The target is a carboxypeptidase regulatory-like domain-containing protein from a Vulcanimicrobiota bacterium, possibly a single domain of it. Its site combines strands bearing aromatic and aliphatic side chains with loops that offer polar groups and further nonpolar surface.

Target sequence: MKQLAIILALAGTFAVPALAQQQPGGISGTVVDVKTGQPIAHATLYYYRSPYLEHGPNRIMTLETNSKGYFSNITLEPGRYVVMARFPGKVQGCAVDDVMSGEVARVRIEMGHDALMCSGPRVHPALVDPNASADVYRI

The binder is a nanobody of 115 residues, starting from: EVQLVESGGGLVQTGDSLRLSCAASGSTSSIFLMAWFRQAPGKQRELVARVWIFGVTDYADFAKVRFTISRDTAKQTVYLQMSSLRPEDTAVYYCAVSTDSGGYWGQGTQVTVSS

Predicted complex (target, then binder):
């Protein structure tokens, strides 16, 4: 193949093709009411690969939870994702997690927190405000 | 790291309006949520209003009618327009942001509403 022959001029980089052809990853999870633990069906999710910049390459995508409060997207570029859940009459919830190549990040979005905290492994404890509630910075 | 600078607090009379401002600086590109909280003496800190990077807003019940949150994304600045102020609105008002690596708080600005 003539196109393959041109690529083979970079033969010393065959150890790197996996990085150039990363597999899509995914994010999945549930949206629940924080007080009752009950799933929230038909919540709207707004999500994106961080950072979002108005004229940047990353776009805000949407999904809806199913009748059991579940959502999934398995077609995502690897990266850090922010997910916001919205439902009429409920305080919005969020999650932040990393989507790895070929893997599905799983999150639980709790709606009804009055704090700034999102779910996920991305906690930054060094940024604790001494006047803030402890729940704001827990993961 | 993100640093927050609040302004616009002060002493006002019942029925007055105030506009609070909060400018974010530093590593601001990962901010996805900007918010105002308040804490009155002897009470827990409570959400007043928040705005997501795509313009969606959320208000506490007490704020829905009298307060308006807005954001200037070019300046990375969030505003709280407060109208028809009442003595029970007396509190320290805190600006806060969520980033993809954690949350940041301002030092607060005092709002005092006299009868």

All structures and effects on binding described here come from computation, with none measured. Residues are numbered sequentially along each chain, without an antibody numbering scheme. Each step makes one or more replacements in the current lead, the best design so far.

## Step 1: G103L

If G103L is introduced into the binder, binding is predicted to weaken. G103, in CDR3, only grazes target L116 and L127, and the leucine variant cannot be placed on the target with confidence. The loop may have trouble accommodating a bulky nonpolar side chain, but no reliable contacts confirm this. The starting design remains the current lead.

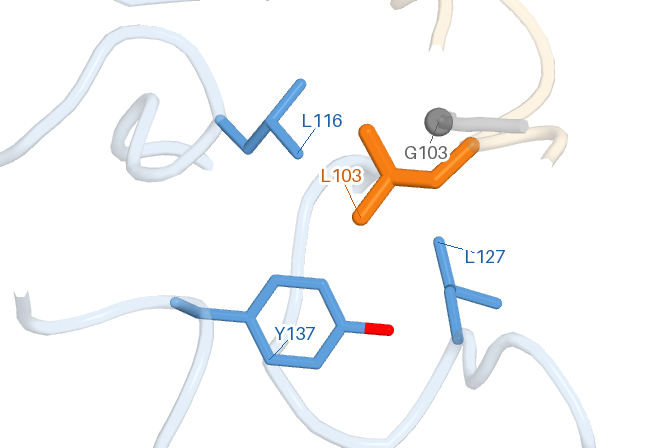
G103L near target L116, L127 and Y137, with the old side chain gray, the new one orange and target residues blue. In every panel, a dashed line is a polar contact in that particular model; the discussion ignores those that don't recur across predictions.

## Step 2: V56F

For the V56F variant, predicted binding improves greatly. In CDR2, V56 rests against target M84 and R86. Phenylalanine keeps both and reaches target Y46, while binder F54 gains contact with target Y48. The larger ring probably covers this aromatic and methionine surface more fully than valine can. V56F is carried forward.

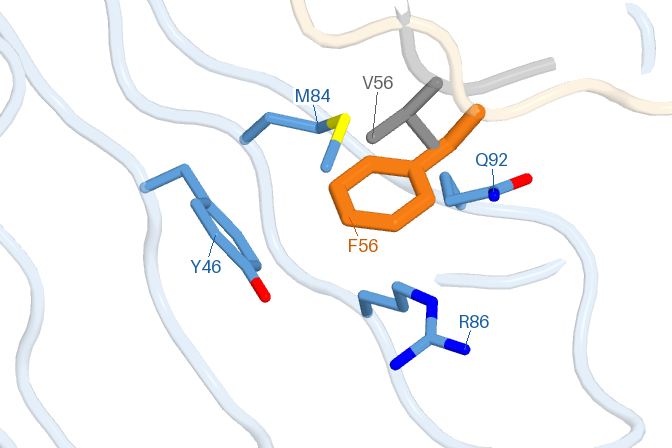
V56F with target Y46, M84, R86 and Q92.

## Step 3: G103S

With G103S, predicted binding moves in no clear direction. Binder G103 only brushes target A126 in the current lead, whereas serine lies against target M117. A small side chain seems to be tolerated here, though its new contact brings no evident benefit. Glycine stays.

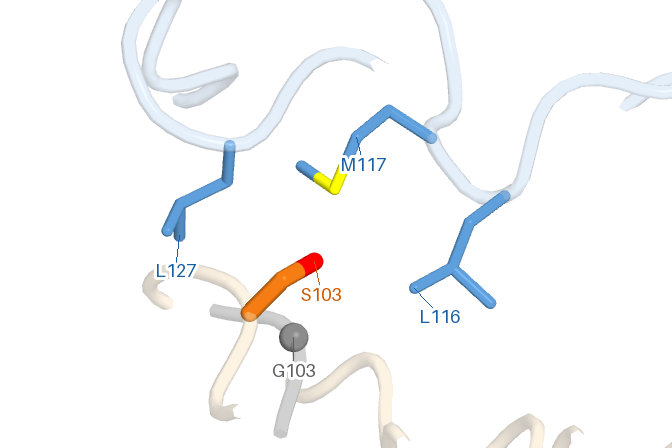
G103S with target L116, M117 and L127.

## Step 4: D100N and G103L

The computed verdict on D100N with G103L is strongly destabilizing for binding. In CDR3, D100 hydrogen-bonds to target S50 and, through its backbone, to target R80, sitting closely against both. Asparagine keeps the bonds but loses the packing against S50. Binder L103 meets target L116, and binder D58 gains contact with target Q92.

Removing a negative charge beside an arginine may be costly, but G103L is already unfavorable alone in step 1, so the loss cannot be assigned to D100N. Neither is kept.

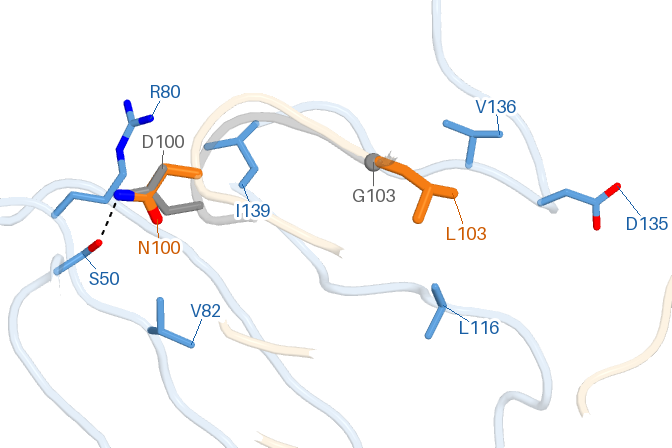
D100N and G103L with target residues including S50, R80, V82 and L116.

## Step 5: S29A

The predicted affinity with S29A roughly equals that of the current lead. Serine and alanine at this CDR1 position both skim target P51, Y52 and L53, which suggests that the hydroxyl contributes little. Serine is retained.

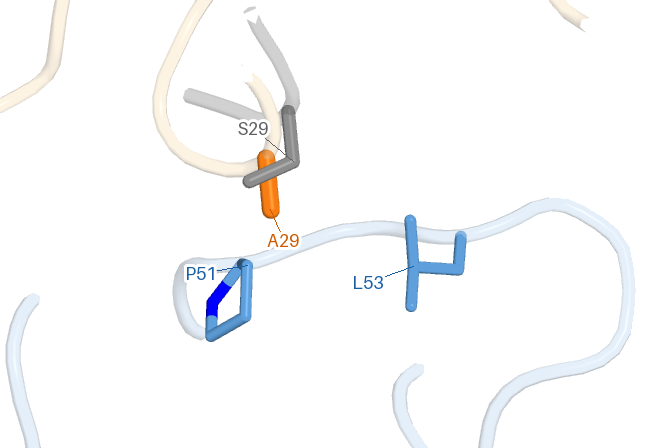
S29A with target P51 and L53.

## Step 6: F54N

If F54N is introduced, binding is expected to weaken sharply. F54, in CDR2, lies on a hydrophobic patch formed by target Y46, Y48, I60 and M84. The asparagine variant has no trustworthy placement, so its contacts are unknown. A short polar amide is probably a poor substitute for the ring on such a surface. F54 stays.

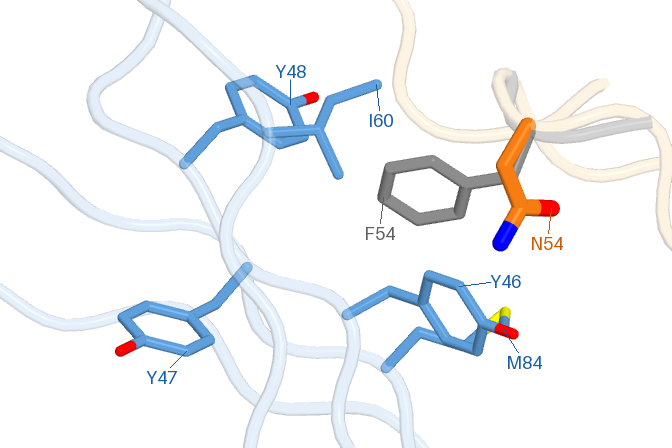
F54N, with the variant laid onto the earlier design's pose, beside target Y46, Y48, I60 and M84.

## Step 7: D100E

For the D100E variant, modelled binding deteriorates greatly. Glutamate still hydrogen-bonds to target S50 and touches target R80, but the backbone bond to R80 and the packing against S50 disappear. The binder shifts, and its R50 loses a hydrogen bond to the backbone of target A115. Since the charge is unchanged, the extra methylene is the likely problem. Aspartate is retained.

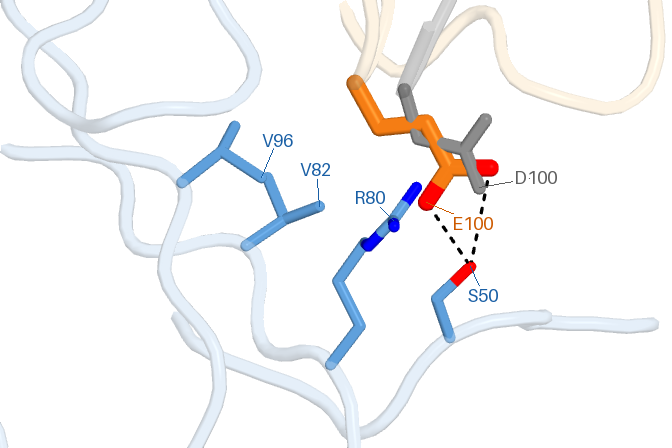
D100E with target S50, R80, V82 and V96.

## Step 8: W52S and F56Q

With W52S and F56Q together, predicted binding moves steeply downward. In CDR2, W52 spans target M84, Q92 and C94, while serine reaches only M84. Glutamine at binder position 56 gives up target Y46 and M84, keeps R86 and adds Q92. The binder repositions, and its F32 picks up target C94.

Losing both aromatic rings probably strips away much of this loop's nonpolar packing, although their separate shares are unknown. Both replacements are discarded.

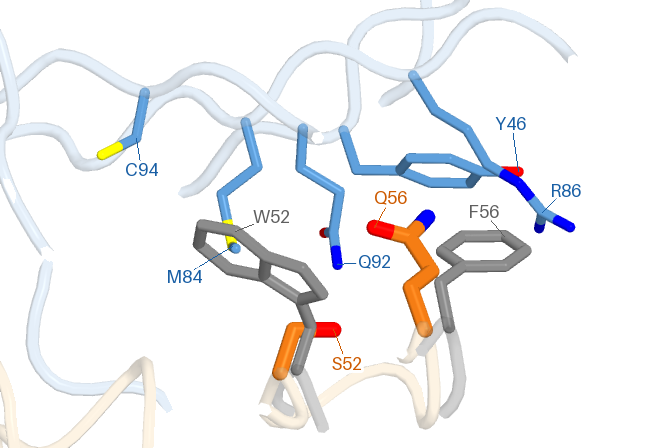
W52S and F56Q with target Y46, M84, R86, Q92 and C94.

## Step 9: G102Y

The computed verdict on G102Y is stabilizing for binding. This CDR3 position makes only glancing contact, with target A126 as glycine and with target M117 as tyrosine. Its neighbor, binder S101, gains a hydrogen bond to target R80. The benefit may therefore be indirect: replacing a flexible glycine could settle the loop in a shape that supports this bond. G102Y joins V56F in the current lead.

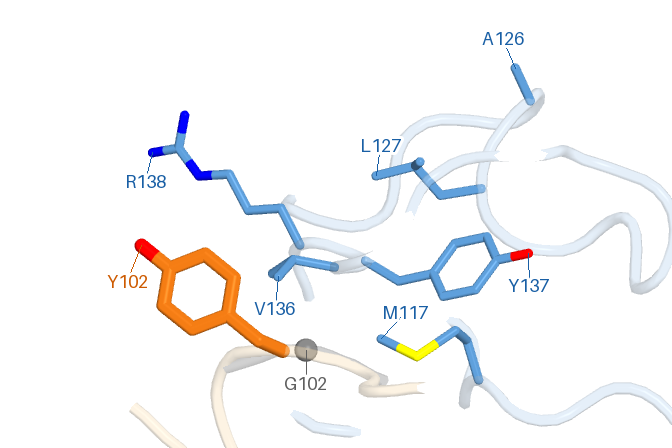
G102Y with target residues including M117, A126 and L127.

## Step 10: F54L and G103D

The predicted affinity with F54L and G103D about matches that of the current lead. Leucine keeps target Y46, I60 and M84 but loses Y48. Binder position 103 trades faint contact with target L116 and M117 for faint contact with target S119. The binder shifts, its D58 meeting target Q92 and its A96 leaving target L116.

Leucine plausibly preserves the nonpolar character that asparagine lacks, though the two replacements could also offset each other. Neither is adopted.

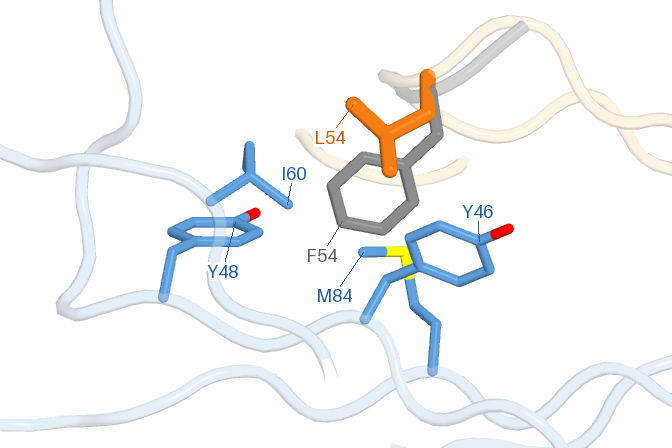
F54L with target Y46, Y48, I60 and M84.

## Step 11: M34W and T99S

If M34W and T99S are introduced together, binding is predicted to improve. Neither position 34 in CDR1 nor position 99 in CDR3 holds a consistent contact with the target, before or after, so the contacts do not explain the gain. An effect on the binder's own loop shapes is possible, and neither replacement can be credited alone. Both enter the current lead.

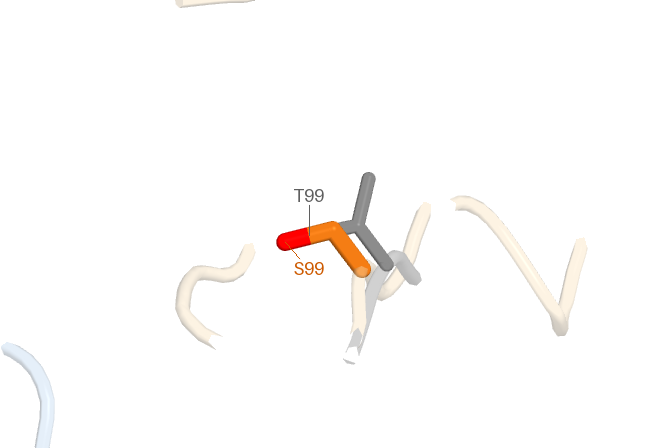
T99S, with no target residue close enough to be drawn.

## Step 12: F32L and S101G

For the variant with F32L and S101G, predicted binding deteriorates severely. F32, in CDR1, sits against target V82, V96 and C118, whereas leucine lies on target Y48, Y52 and M84 in a shifted pose. In CDR3, S101 hydrogen-bonds to target R80 and, through its backbone, to target H124. Glycine instead makes a backbone-to-backbone bond with target C118.

The rearrangement spreads. Binder R50 loses its bonds to the backbones of target Q92 and H113 and bonds to the Q92 side chain, and binder L47 leaves target D114. Binder S30 gains a bond to the backbone of target Y52, and binder L33 meets target Q92. The new contacts apparently fail to repay the lost ones, but this step cannot separate the two replacements. Neither is kept.

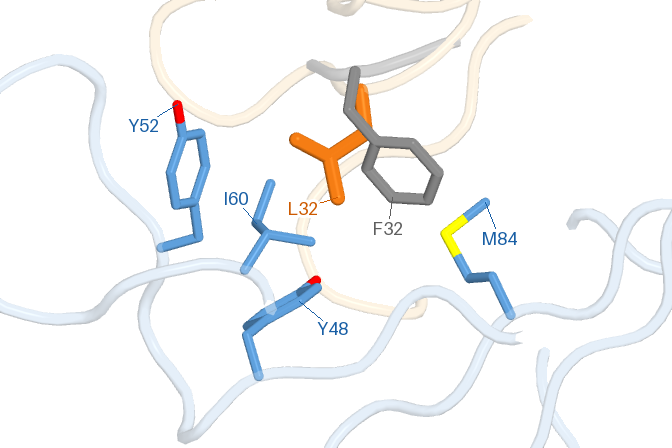
F32L, with the old binder laid onto the new pose, beside target Y48, Y52, I60 and M84.

## Step 13: F54W

With F54W, the predicted direction of binding is sharply downward. Tryptophan retains target Y46, Y48, I60 and M84 and adds V82, so lost contacts are not the explanation. Its larger ring may fit the patch awkwardly. Taken with asparagine and leucine, this suggests that position 54 suits a hydrophobic side chain of limited size. Phenylalanine stays.

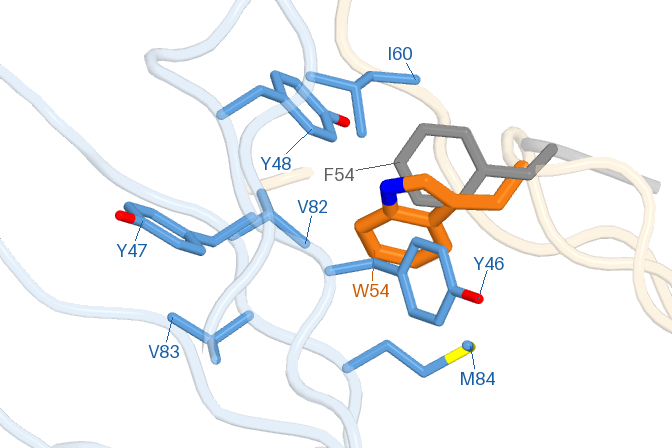
F54W with target residues including Y46, Y48, I60, V82 and M84.

## Step 14: S101G

The computed verdict on S101G alone is strongly destabilizing for binding. The hydrogen bonds to target R80 and H124 vanish, leaving glycine only loosely near target V96, M117 and R122 through H124. Binder D100 also loses its packing against target S50. Serine probably both anchors the loop and helps position its neighbor, and it is retained.

Since S101G causes a large predicted loss by itself, step 12 leaves the effect of F32L unresolved.

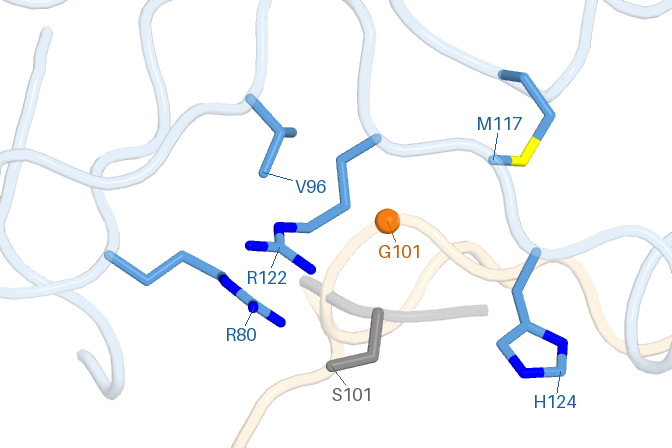
S101G with target R80, V96, M117, R122 and H124.

## Step 15: S30G

The predicted affinity with S30G trails that of the current lead. S30, in CDR1, lightly touches target S50, and glycine is similarly marginal near target S50 and P51. Elsewhere, binder F54 gains target Y52, while target E54 forms a salt bridge with binder R71 and contacts binder T73. These gains do not explain the decline; added loop flexibility is one possible cause. Serine stays.

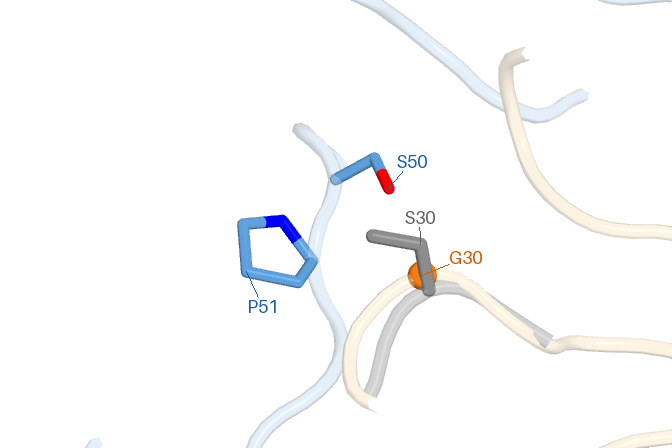
S30G with target S50 and P51.

## What the target wants

The best design is the lead from step 11, carrying M34W, V56F, T99S and G102Y. It is predicted to bind far better than the start, and its interface is modelled with confidence.

Final sequence: EVQLVESGGGLVQTGDSLRLSCAASGSTSSIFLWAWFRQAPGKQRELVARVWIFGFTDYADFAKVRFTISRDTAKQTVYLQMSSLRPEDTAVYYCAVSSDSYGYWGQGTQVTVSS

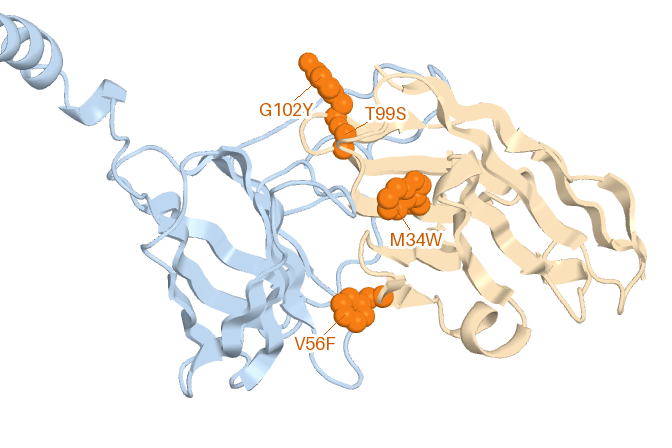
The whole final complex, with the target pale blue, the binder pale orange and side chains that differ from the start as orange spheres.

The predictions favor an aromatic CDR2, with binder W52, F54 and F56 covering the surface around target Y46, Y48, I60, M84 and R86. Phenylalanine does much better than valine at position 56. At position 54 it is preferred to both asparagine and tryptophan, with leucine apparently tolerated in the one pairing tried.

In CDR3, they favor short polar side chains: D100 against target S50 and R80, and S101 bonding to target R80 and H124. Tyrosine is favored at binder position 102, as is the binder pair W34 and S99. The model also places binder F32 on target V82, V96 and C118, bonds binder R50 to the target backbone, and surrounds target L116 with binder L33, F37, A96, S98 and W105, though none of these is tested alone.

The predictions argue against lengthening binder D100, removing the CDR2 rings at 52 and 56 together, placing leucine at 103, or introducing glycine at 30 or 101.